Side-chain changes in a nanobody directed at an ABM domain-containing protein

The site on this ABM domain-containing protein spans helices and a strand, and it mixes aliphatic side chains with arginines and glutamates. A binder has to cover the nonpolar surface while leaving the neighbouring charges either solvated or paired.

Target sequence: MMAAPAAITVVARWQALPGRTADVLVLAAALRRQSLAEPGCLGYEVFREVDDPATILLLERYRDPVAVEAHRASPHYRELLVERILPLLAQRQVELLRA

Starting nanobody (VHH) sequence: EVQLVESGGGLVQPGGSLRLSCAASGFTSDDYEDYWVRQAPGKGLEWVATIIGKRGRIYYVDSVKGRFTISRDNAKKSLYLQMNSLRAEDTAVYYCARFDYIDSSSGNPDDGGDYRGQGTLVTVSS

All structures and outcomes here are computed predictions, and none is an experimental measurement. Numbering is sequential along each chain and follows no antibody scheme. Target residues are labelled as such, and all others belong to the binder.

In the starting model, CDR1, CDR2 and framework residue W47 face the helices, while CDR3 runs along the strand from target R92 to target R98. Each round alters the working design, meaning the highest-ranked design so far, and is compared with it.

Round 1. F99M+S104R leaves predicted affinity about the same. In CDR3, methionine lies against target R92 and V94 as phenylalanine does. R104 forms a salt bridge with target E95 and reaches target L97, but lacks the serine's backbone hydrogen bond to target L96. The salt bridge from D114 to target R92 also disappears. Gains and losses may cancel, and the starting design stays.

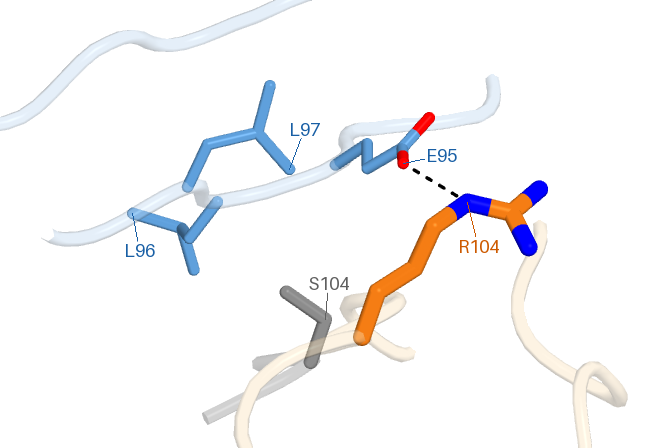
S104R beside target E95, L96 and L97, with the old side chain gray, the new one orange and target residues blue. In every panel, a dashed line is a polar contact in that particular model; some don't hold up in repeat predictions, and the text doesn't count them.

Round 2. Y59F+S104M is predicted to bind worse and is dropped. The first change removes the hydroxyl from a CDR2 tyrosine resting on target R78, and the second puts a longer, nonpolar side chain beside target E95 and L96. The variant cannot be placed reliably on the target, and neither change can be singled out.

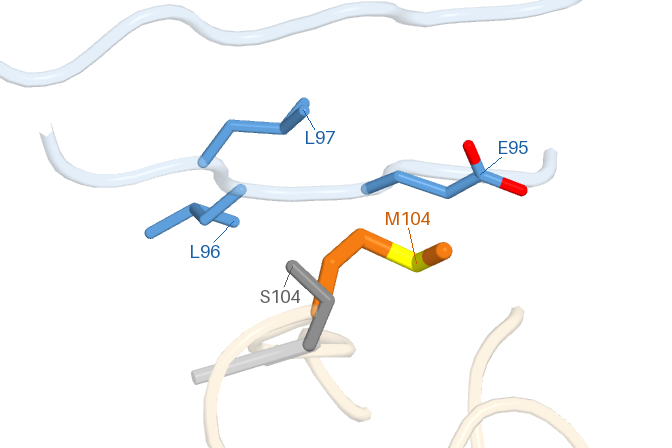
S104M with target E95, L96 and L97.

Round 3. With D114N, predicted affinity falls, so the aspartate stays. This CDR3 residue holds target R92 through a backbone hydrogen bond and a salt bridge. Asparagine is similar in size but neutral, which suggests that the charge helps in this design, although the variant's pose is too uncertain to confirm it.

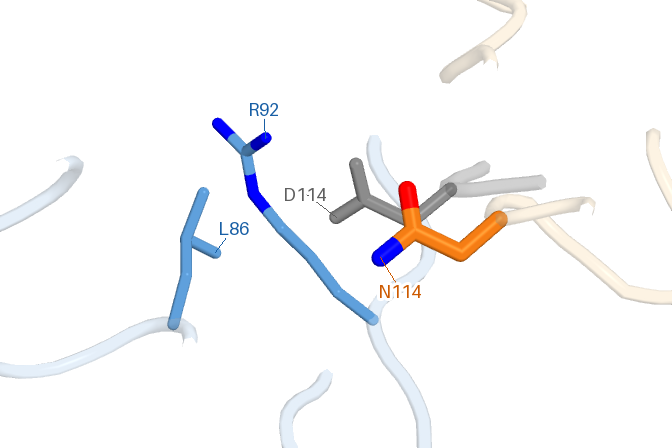
D114N near target L86 and R92.

Round 4. I102P+S104L ranks higher and becomes the working design. Proline has no amide hydrogen, and the backbone hydrogen bonds of I102 to target V94 and L96 give way to packing against those residues. L104 also covers target L96 and makes a backbone hydrogen bond to target R98. The binder shifts, bringing framework L45 onto target P87. A stiffer loop and better nonpolar cover may both help, but the two changes are not tested separately.

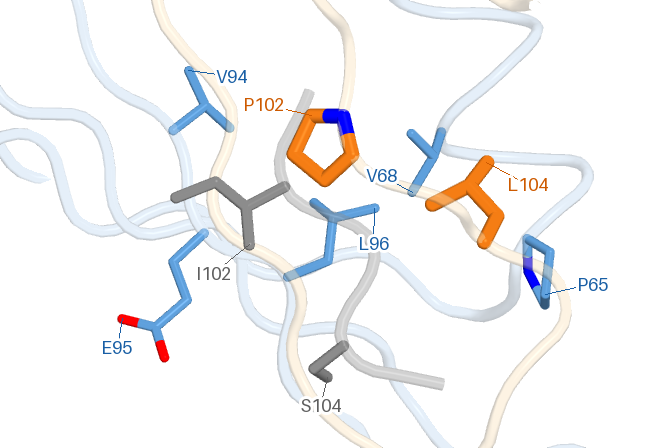
I102P+S104L with target P65, V68, V94, E95 and L96, the old binder superposed on the new pose.

Round 5. P109R is expected to enhance affinity and is carried forward. The proline touches target E95, whereas the arginine has no consistent partner in this model. Elsewhere in CDR3, D110 gains a backbone hydrogen bond with target L96, D103 gains one to target R98, and L104 reaches target E69. The benefit may be indirect, with removal of the proline freeing the loop to align with the strand.

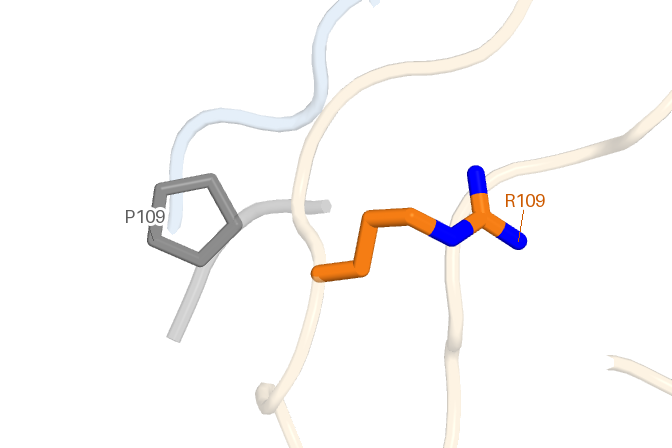
P109R with the old binder superposed on the new pose and no target residue near enough to draw.

Round 6. Predicted affinity falls with D31R, which is not kept. In CDR1, D31 sits near the like charge of target E69. Arginine turns this into a salt bridge but approaches target R72, apparently trading one repulsion for another. CDR3 contacts also rearrange, with L104 leaving target V68 and E69 for target I8 and R98.

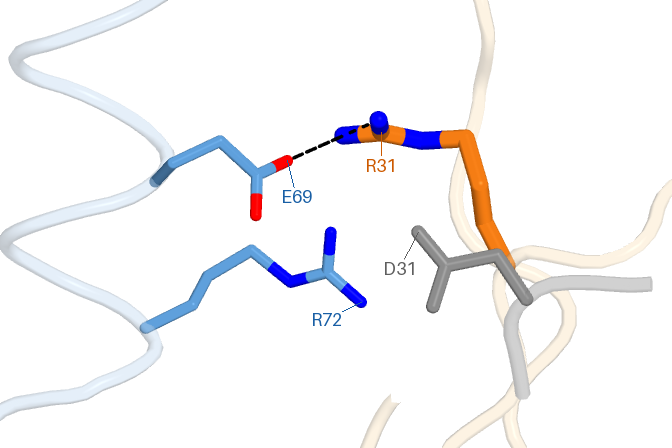
D31R with target E69 and R72.

Round 7. Y59K+G107A ranks lower and is set aside. Lysine pairs with target E83, but puts a positive charge where the tyrosine ring lay against target R78, and W47 loses contact with target V82. Residue 107 only grazes target R98 as either glycine or alanine. Position 59 is thus the likelier cause, though the pair does not prove it.

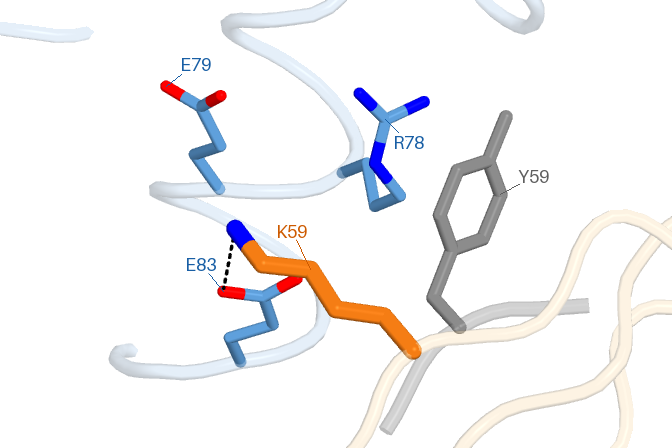
Y59K among target R78, E79 and E83.

Round 8. F99R is predicted to bind far worse and is discarded. F99 lies against target R92 and V94, and no dependable pose emerges for its replacement. A cation would plausibly repel target R92 while offering a poor surface to the valine.

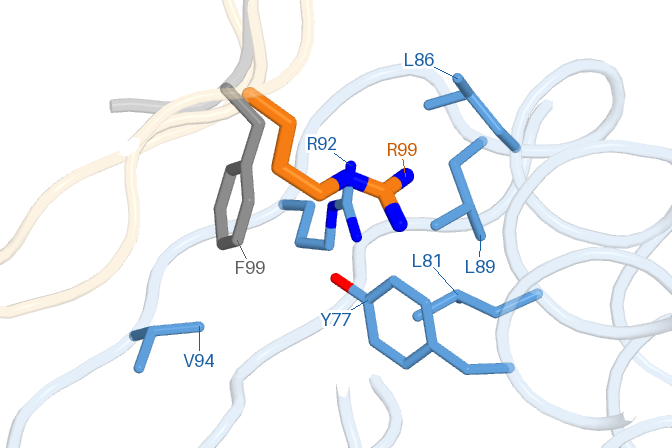
F99R superposed on the earlier pose, with target Y77, L81, L86, L89, R92 and V94.

Round 9. F99D is expected to reduce affinity sharply, and phenylalanine stays. Aspartate could in principle pair with target R92, yet the binder again has no reliable placement. Since both charges fare badly, the position probably needs nonpolar contact with target V94 and the hydrocarbon stem of target R92.

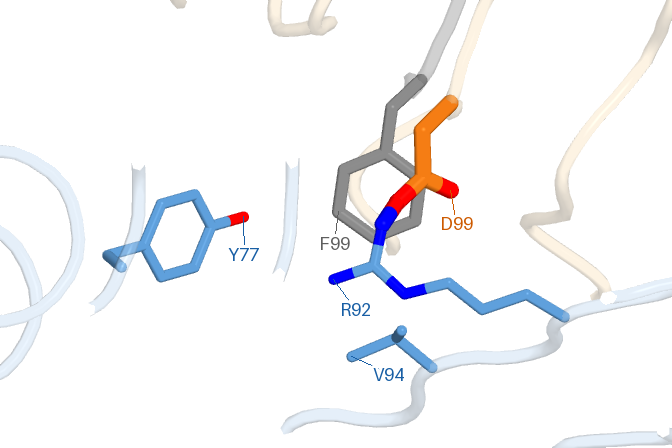
F99D with target Y77, R92 and V94.

Round 10. T50N+G112R ranks below the working design and is dropped. In CDR2, the more polar asparagine keeps little of the threonine's contact with target V82. In CDR3, G112 pairs its backbone with target V94, whereas arginine loses that bond and merely brushes target Q93. Either loss could account for the result, despite a new salt bridge from R57 to target E69.

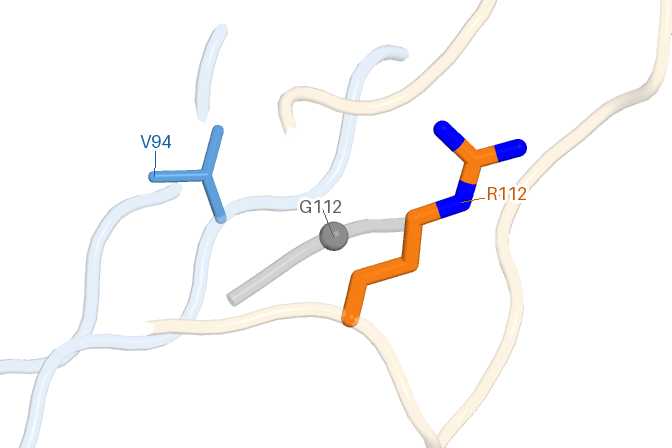
G112R beside target V94.

Round 11. With Y59Q, predicted affinity falls, and tyrosine is retained. Glutamine still touches target R78, but T50 loses contact with target V82. A flexible amide is probably a poorer platform for arginine than an aromatic ring. Whether the tyrosine hydroxyl also matters remains open, because Y59F in round 2 comes with a second change.

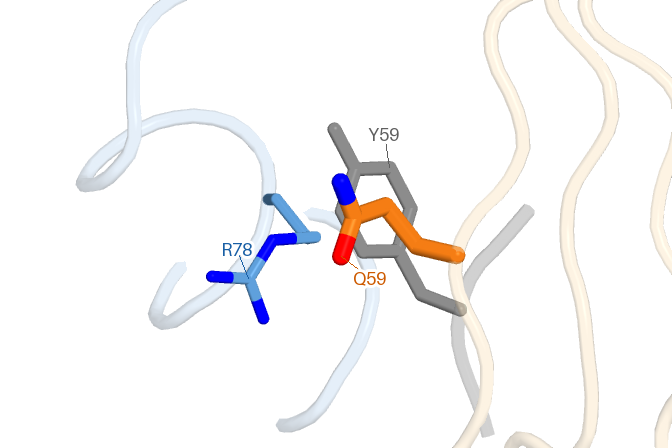
Y59Q beside target R78.

Round 12. F99L is predicted to bind better and enters the working design. Leucine keeps the contacts with target R92 and V94. Meanwhile R57 pairs with target E69, P102 reaches target E95, and L104 moves from target V68 and E69 to target R98. A compact, branched hydrophobe may let the interface settle more closely. Methionine brings no evident gain in the paired change of round 1, so shape may count as well as hydrophobicity.

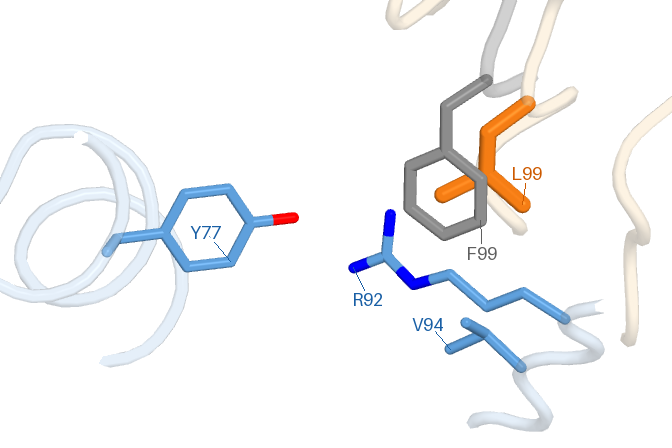
F99L with target Y77, R92 and V94.

Round 13. Predicted affinity rises with D111L+D114G, and both changes are kept. L111 maintains contact with target E95 without setting one carboxylate beside another. G114 gives up packing against target Q91 and R92 but preserves the backbone pairing with the latter. Y35 gains a hydrogen bond to target R92, while R57 loses its salt bridge. Unlike in round 3, D114 has no salt bridge to lose, which may make it dispensable. Either change could supply the gain.

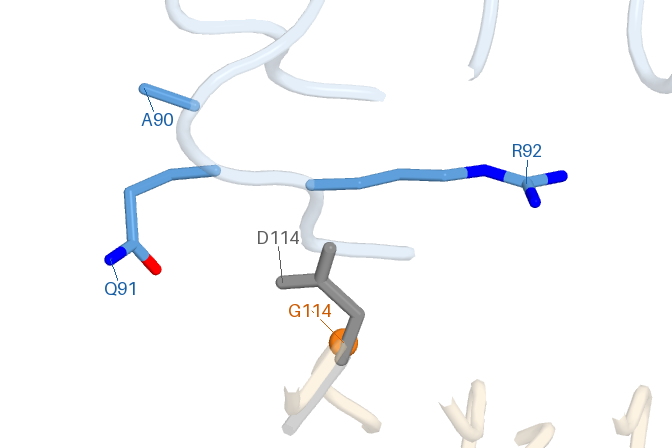
D114G alongside target A90, Q91 and R92.

Round 14. D110W is expected to reduce affinity and is not adopted. Both residues make the same backbone hydrogen bond with target L96, so the contacts do not explain the result. The large indole finds no additional partner on the target.

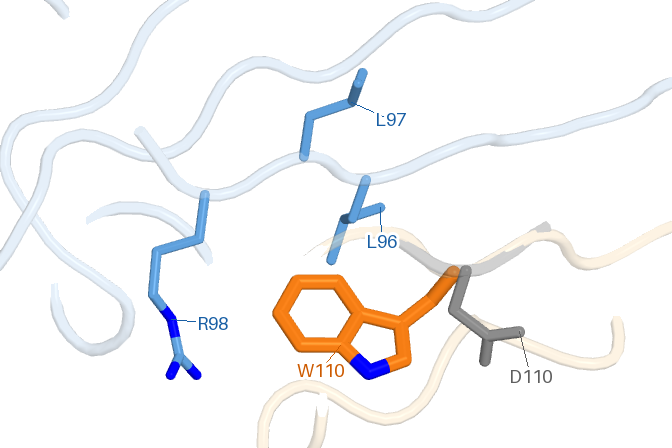
D110W with target L96, L97 and R98.

Round 15. R109M ranks lower, so arginine stays. In the current working design, R109 lies across target E95 and L97 and forms a salt bridge with the glutamate. Methionine keeps only the contact with target L97. The arginine, which has no steady partner in round 5, now appears to contribute directly through its charge.

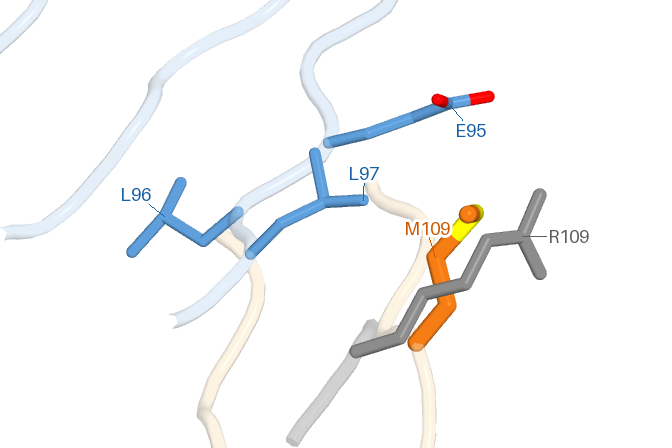
R109M with target E95, L96 and L97.

Round 16. Predicted affinity falls steeply with T50P, which is discarded. Threonine and proline both touch target V82, and the contacts offer no explanation. Proline may disturb the nanobody's own strand at the base of CDR2, since it restricts the backbone and removes a hydrogen bond donor.

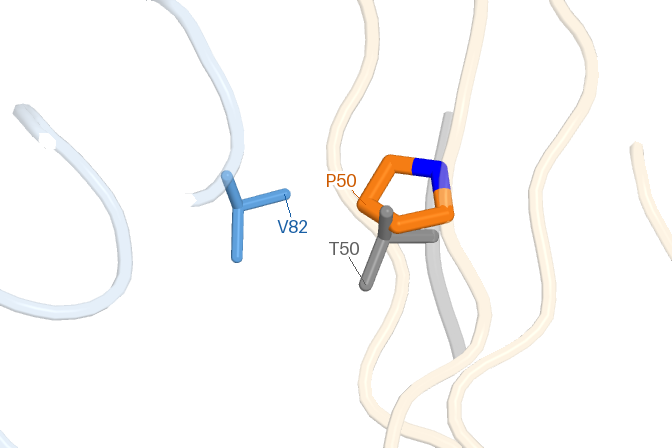
T50P beside target V82.

Round 17. Y35K+L104V is predicted to bind much worse, and the working design stands. In CDR1, Y35 covers target V82 and L86 and forms a hydrogen bond with target R92, so lysine would bring a positive charge to a nonpolar patch next to an arginine. Valine would shorten the reach of residue 104 toward target L96 and R98. Both explanations are tentative, as the changes come together and the variant has no trustworthy pose.

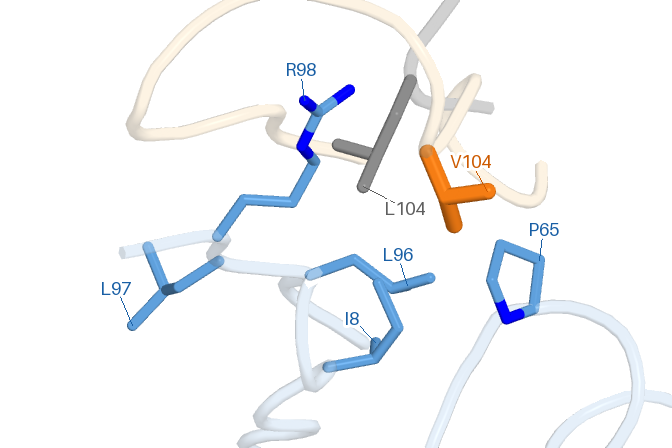
L104V with target I8, P65, L96, L97 and R98.

The best design overall is that of round 13, carrying F99L+I102P+S104L+P109R+D111L+D114G. It ranks far higher than the start, and its interface is modelled with confidence.

Final sequence: EVQLVESGGGLVQPGGSLRLSCAASGFTSDDYEDYWVRQAPGKGLEWVATIIGKRGRIYYVDSVKGRFTISRDNAKKSLYLQMNSLRAEDTAVYYCARLDYPDLSSGNRDLGGGYRGQGTLVTVSS

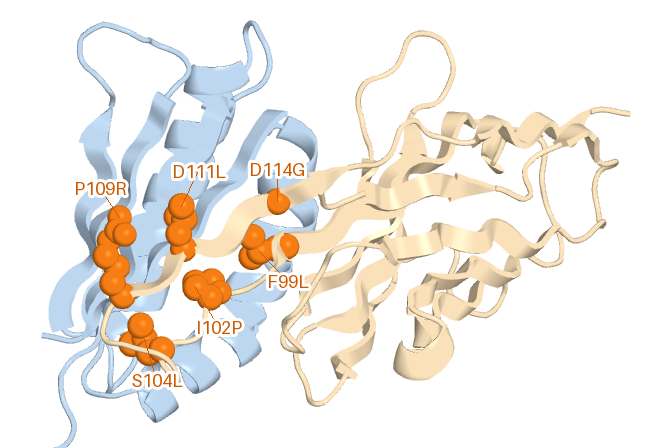
The final complex, with the target pale blue, the binder pale orange and side chains that differ from the start as orange spheres.

The predictions favor a CDR3 that pairs its backbone with the target strand, with N108, D110, G112 and G114 bonding to target R98, L96, V94 and R92, respectively. Single changes support leucine at 99, against target R92 and V94, and arginine at 109, beside target E95. Proline at 102 with leucine at 104, and leucine at 111 with glycine at 114, are supported only as pairs. On the helices, the models favor keeping Y59 against target R78, T50 against target V82, and probably Y35 over target V82 and L86. E33, W47 and Y101 also carry the modelled interface but are never varied.

The predictions disfavor either charge at 99 and proline at 50 most clearly. They also count against arginine at 31, tryptophan at 110 and, with less certainty, lysine at 35 or 59 and a bulky residue at 112. Overall, this target is expected to prefer well-fitting nonpolar side chains, with charges placed only where they meet an opposite charge and no like one.